Researcher: The target is a type VI secretion protein from Pseudomonas, possibly just one domain of it, and the binder is a 94-residue minibinder.

Target sequence: MNRMSAWLLSLTAVCSAAQATSAVDAARQSLKNYGLAHCLAERFTEPSAMRQDVGHALGMYGVLGAGRYDVQQNEDTLEILHNPYTATTDYVAQAYEQASGSSKYSRDKVVLHACLEVYNSRAFDEFIQTQDRYIRPDG

Starting binder: DESLGLSESVRKILKSFLKDIRKNRKKYSKYSFFSFIGFDDDEDDEEILLRILRELSEFLYYDYEELKNMVKDPRNARRILSNLKDILEFYASQ

Where is the site?

Modeller: It covers a helical stretch of the target from R51 to L64, loop residues including D70, V71, Q73 and L78, and Y85, T86 and R136. The binder meets it mainly with helix 4, helped by helices 1 and 2. Every structure and outcome here is computed, and none is measured.

Researcher: The starting binder is our template. What happens with I to V at position 13 and Q to L at position 94?

Modeller: Predicted stability is essentially unchanged, so the template stays. Position 13, in helix 1, only grazes the target's Q73 either way, and the terminal leucine rests on the target's R51 as glutamine did.

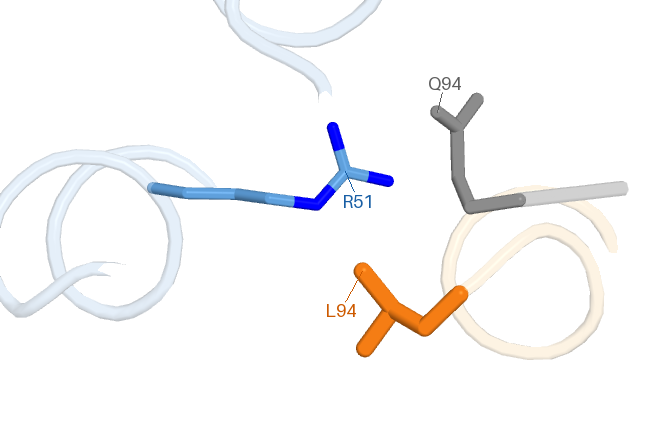
Q to L at position 94 beside target R51, with the old binder overlaid on the new pose; old side chains are gray, new ones orange and target residues blue. In every panel, a dashed line is a polar contact in that particular model; the description keeps to bonds found in a majority of the models.

Researcher: And D to H at position 73, R to M at position 75 and R to S at position 78?

Modeller: This trial is predicted to destabilize the complex. The binder's loop residue D73 and helix 4 residues R75 and R78 formed salt bridges with the target's R136, D70 and E75, respectively. All are lost, and a hydrogen bond from S78 to the target's Q73 apparently cannot compensate.

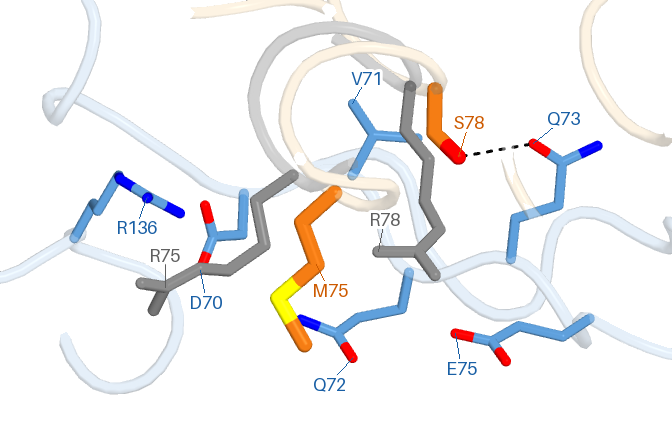
R to S at position 78 and R to M at position 75, with target D70, Q73, E75 and R136.

Researcher: What about S to K at position 82 and I to T at position 87?

Modeller: These are predicted to destabilize the complex greatly, leaving no reliable pose. In helix 4, S82 only brushed the target, while I87 lay against the target's L58. Lysine may crowd the interface, or polar threonine may suit that leucine poorly.

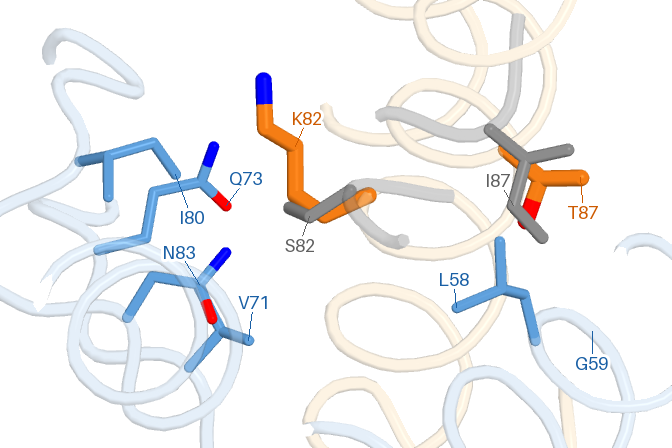
S to K at position 82 and I to T at position 87, with target L58, V71, I80 and N83.

Researcher: Take R to L at position 78 with N to K at position 83.

Modeller: Severe destabilization is predicted, and the binder cannot be placed with confidence. The binder's N83, in helix 4, hydrogen-bonded to the target's G62 backbone and the target's own N83. Long, charged lysine probably cannot reproduce that, and leucine cannot form R78's salt bridge.

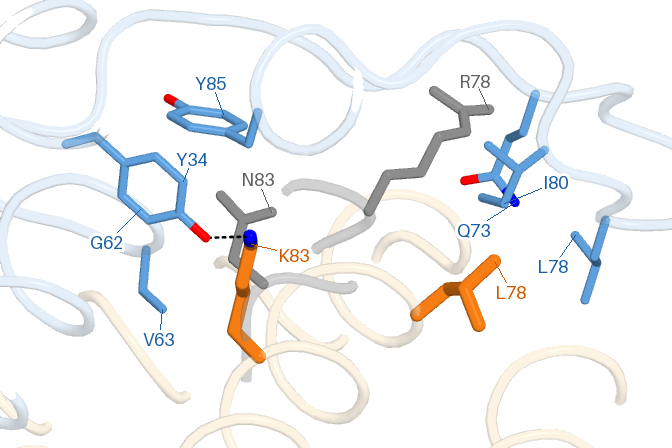
N to K at position 83 and R to L at position 78, with target G62, Q73 and Y85.

Researcher: How about R to Q at position 78 and N to S at position 83?

Modeller: Again the pair is predicted to destabilize the complex greatly, with no trustworthy pose. Polarity alone seems insufficient: serine may fall short of asparagine's partners, and glutamine lacks arginine's charge. Either could be responsible.

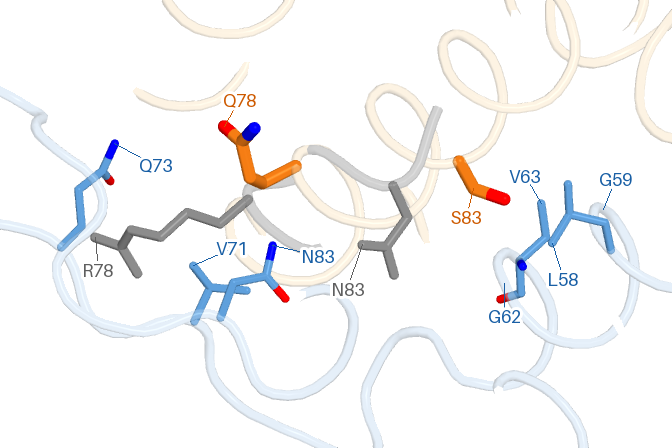
N to S at position 83 and R to Q at position 78, with target G62, Q73 and N83.

Researcher: What follows from N to M at position 76 and F to Y at position 90?

Modeller: The prediction is a less stable complex. In helix 4, methionine gives up N76's hydrogen bond to the target's R136, while Y90 keeps phenylalanine's packing on the target's A41, R51 and L58. The binder's R78 also loses its salt bridge. Those polar losses may outweigh new hydrogen bonds from the binder's R79.

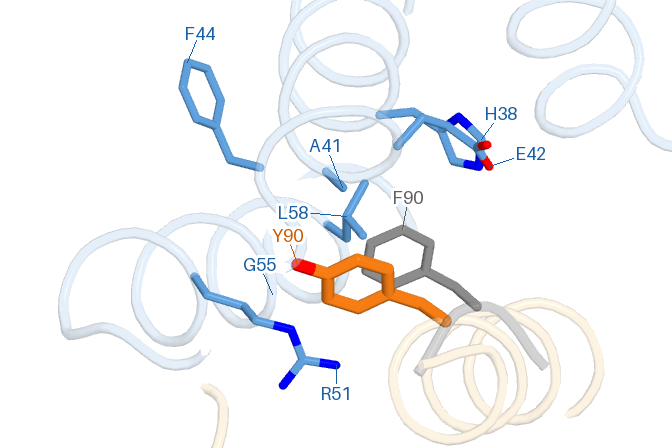
F to Y at position 90, with target A41, R51, G55 and L58.

Researcher: Consider Y to H at position 31, R to Y at position 78 and D to E at position 86.

Modeller: Together they are predicted to destabilize the complex sharply. Loop position 31 stays off the target. Y78 leans on the target's Q73 and I80 without a salt bridge, and the longer E86, in helix 4, hydrogen-bonds to the target's Y34 instead of T86. The bond between the two N83 residues also goes, suggesting a disturbed polar network.

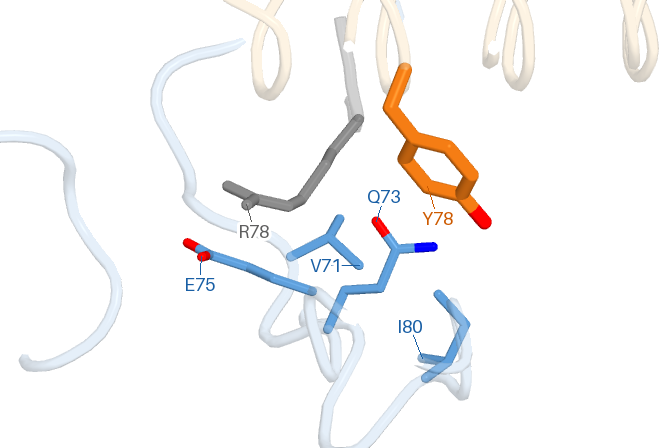
R to Y at position 78, with target V71, Q73, E75 and I80.

Researcher: And F to L at position 59, N to W at position 76 and R to F at position 78?

Modeller: A large predicted destabilization follows, with no dependable pose. The binder's F59, in helix 2, covered the target's G55 and H56. Leucine offers less surface there, while bulky aromatics at 76 and 78 probably suit their polar neighbours poorly.

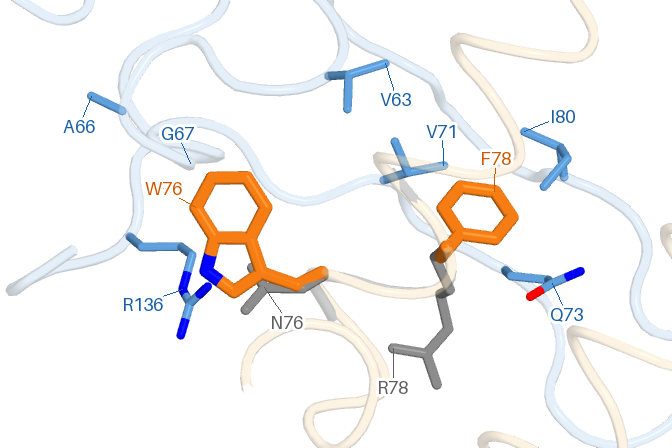
R to F at position 78 and N to W at position 76, overlaid on the earlier pose, with target V71, Q73 and R136.

Researcher: What about F to K at position 33, Y to H at position 61 and Y to F at position 91?

Modeller: This trial is predicted to stabilize the complex and becomes the template. In helix 4, Y91 sat on the target's G55, whereas F91 also reaches R51 and L58. Dropping the hydroxyl may let the ring settle against that largely nonpolar surface. In the binder's loops, K33 only skims the target's Q52 and H61 makes no lasting contact, but neither can be ruled out. The binder's R75 loses its salt bridge to the target's D70.

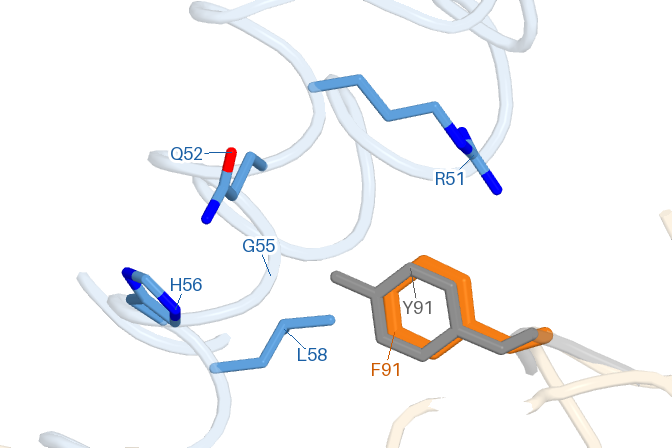
Y to F at position 91, with target R51, G55 and L58.

Researcher: From that template, what do R to I at position 79, F to H at position 90 and F to D at position 91 do?

Modeller: They are predicted to destabilize the complex heavily, and the pose shifts. In helix 4, I79 lacks arginine's hydrogen bond to the target's V63 backbone. H90 stays in contact, but D91 hardly reaches the target's R51. Trading a ring for a small charged group plausibly costs much of the packing there.

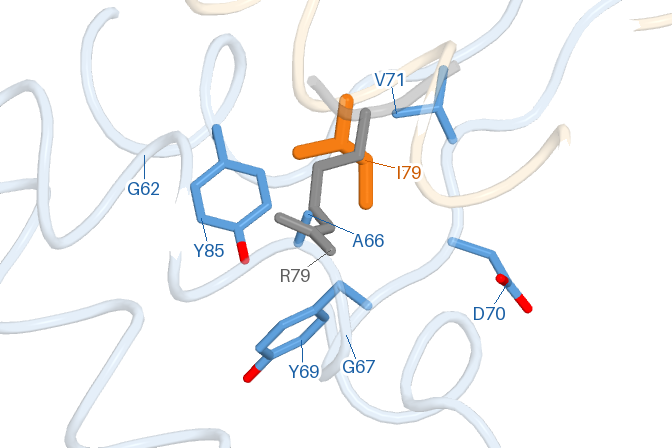
R to I at position 79, with target A66, V71 and Y85.

Researcher: How do Y to I at position 62 and N to Y at position 83 fare?

Modeller: The complex is predicted to be far less stable, and no convincing pose emerges. The binder's loop residue Y62 rested on the target's L64. Isoleucine may lose that contact, and tyrosine is probably too large for asparagine's place against the target's G62.

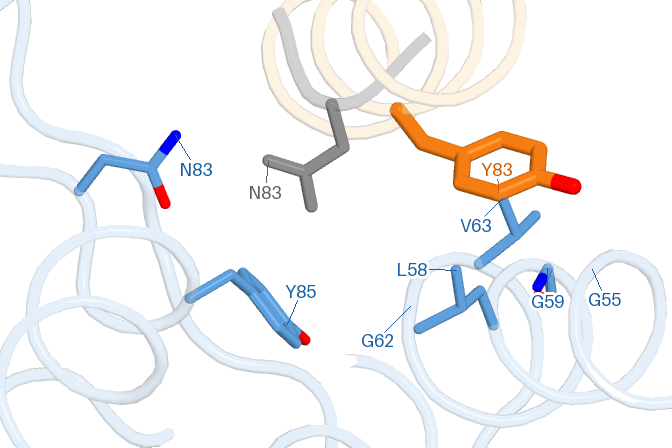
N to Y at position 83, with target G62, N83 and Y85.

Researcher: And R to H at position 78 with F to L at position 91?

Modeller: That pair is predicted to destabilize the complex greatly. H78 preserves arginine's contacts in this template, packing on the target's V71 and hydrogen-bonding to Q73. L91, however, loses hold of the target, and the binder's N83 and D86 lose hydrogen bonds. This suggests position 91 needs a ring's reach.

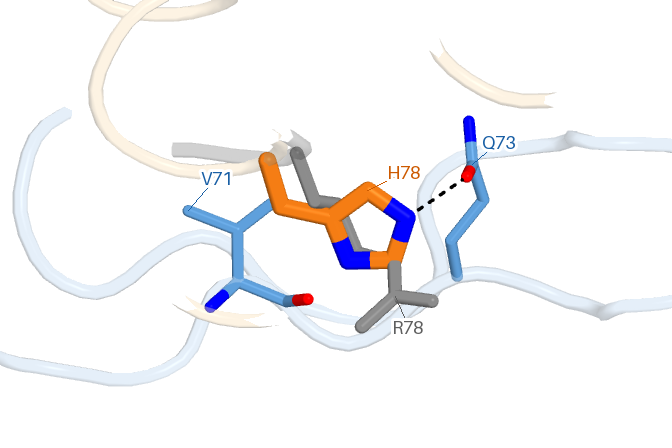
R to H at position 78, with target V71 and Q73.

Researcher: What of S to T at position 16 and Q to E at position 94?

Modeller: No real change in stability is predicted, so the template stands. T16, in helix 1, meets the target's L78 as serine did. E94 leaves the target's R51 and just brushes P47, so that terminal contact seems dispensable.

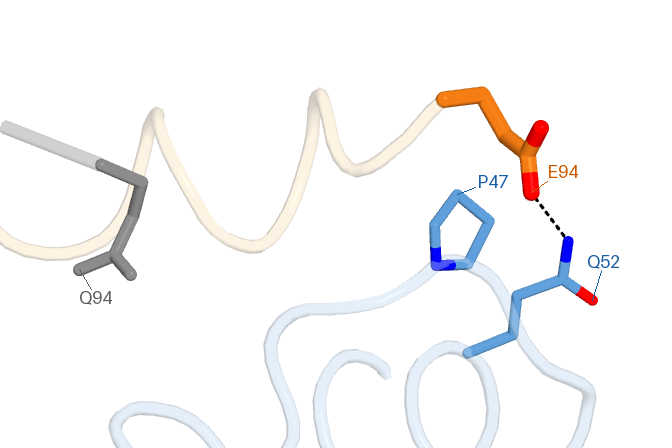
Q to E at position 94, with the old binder overlaid on the new pose, beside target P47 and Q52.

Researcher: Take F to Q at position 59, D to N at position 73 and R to I at position 79.

Modeller: These replacements are predicted to destabilize the complex severely. Q59 loses the ring's contact with the target's H56, neutral N73 loses the salt bridge to R136, and I79 trades a backbone hydrogen bond for packing on the target's A66 and V71. The losses may add up.

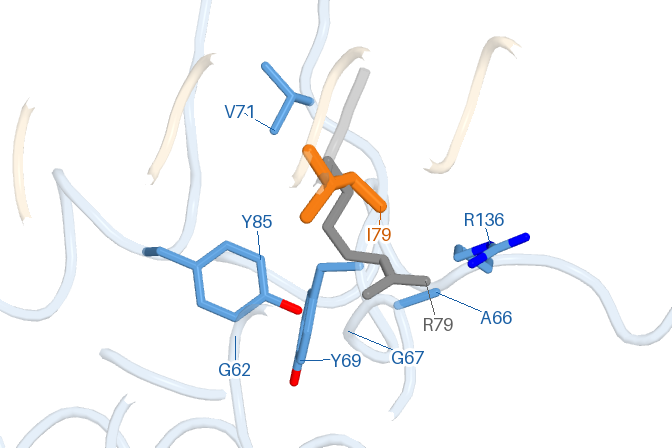
R to I at position 79, with target A66, V71, Y85 and R136.

Researcher: What about I to Y at position 13 and R to V at position 79?

Modeller: Predicted stability stays about level, and the template is kept. V79 also gives up the backbone bond and packs on the target's A66 and V71, while Y13 reaches the target's Q73 and L78 and hydrogen-bonds to E75. Either tyrosine offsets a loss, or R79 contributes little.

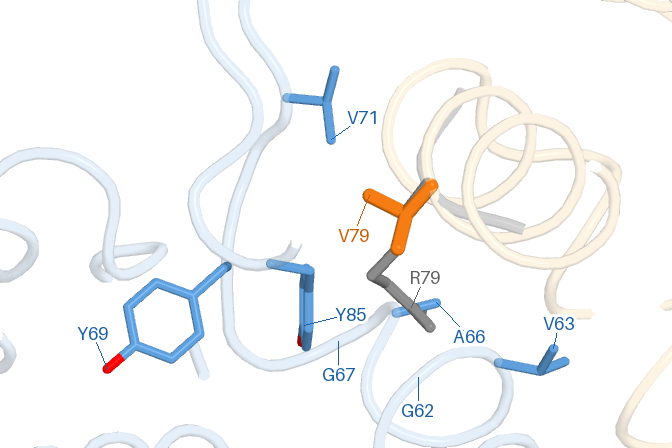
R to V at position 79, with target V63, A66, V71 and Y85.

Researcher: And R to Q at position 78 with L to Y at position 84?

Modeller: This combination is predicted to destabilize the complex. Q78 keeps the hydrogen bond to the target's Q73, while Y84, in helix 4, loses leucine's light touch on the target's V63. Those small changes explain little, though the binder's N83 and D86 again lose hydrogen bonds.

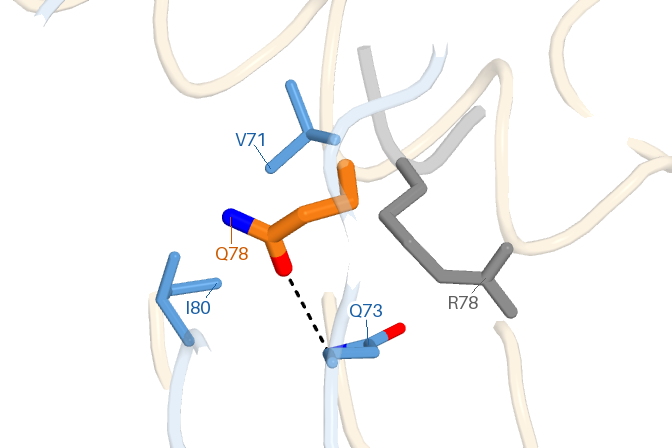
R to Q at position 78, with target V71, Q73 and I80.

Researcher: What happens with D to S at position 1 and R to S at position 75?

Modeller: The pair is predicted to stabilize the complex and is carried forward. Position 1 stays clear of the target. R75 lay on the target's D70 but put positive charge near R136, whereas S75 hydrogen-bonds to both. The binder's R78 also gains a salt bridge to the target's D70 and a hydrogen bond to the V71 backbone. Relieving repulsion is a plausible cause, though neither replacement appears alone.

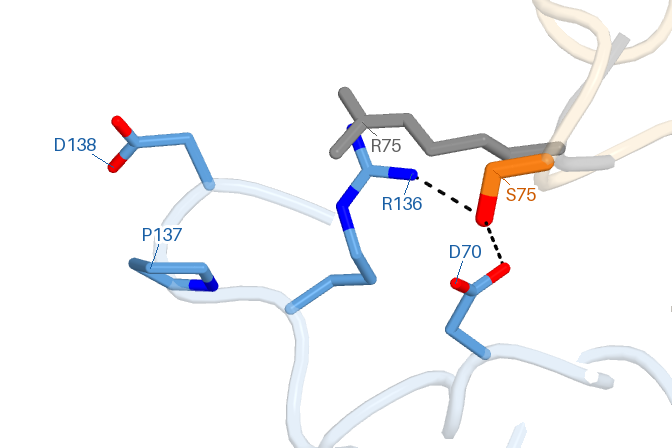
R to S at position 75, with target D70 and R136.

Researcher: Which design is best overall?

Modeller: That latest template, carrying S1, K33, H61, S75 and F91. It is predicted to form a far more stable complex than the starting binder, with a confidently modelled interface.

Final binder: SESLGLSESVRKILKSFLKDIRKNRKKYSKYSKFSFIGFDDDEDDEEILLRILRELSEFLHYDYEELKNMVKDPSNARRILSNLKDILEFFASQ

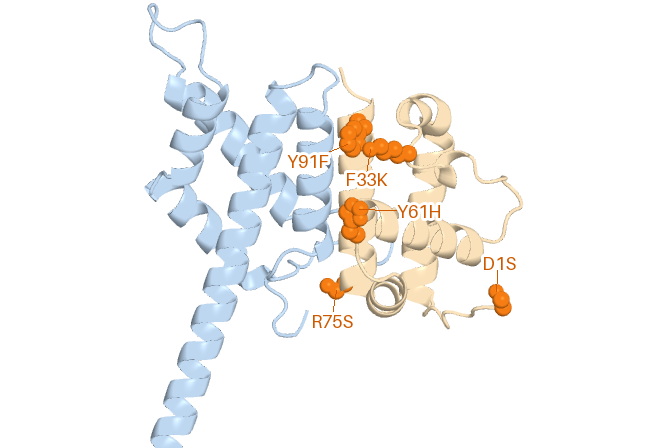
The final complex, with the target pale blue, the binder pale orange and side chains that differ from the start as orange spheres.

Researcher: So what does this target want from a binder?

Modeller: The predictions favor hydrophobic cover for the target's helical stretch, from the binder's F59, L60, Y62, I80, I87, F90 and F91. Near the target's D70 and R136, they favor an acid at binder position 73, a small polar residue at 75 and arginine at 78. They also favor the binder's N83 and D86, which hydrogen-bond to the target's G62, N83 and T86. Binder positions 13, 16 and 94 look tolerant, and 79 may be.

They disfavor losing the ring at binder position 91, removing the charge at 73, and replacing R78 or N83. Because replacements always come in groups, each preference is an inference.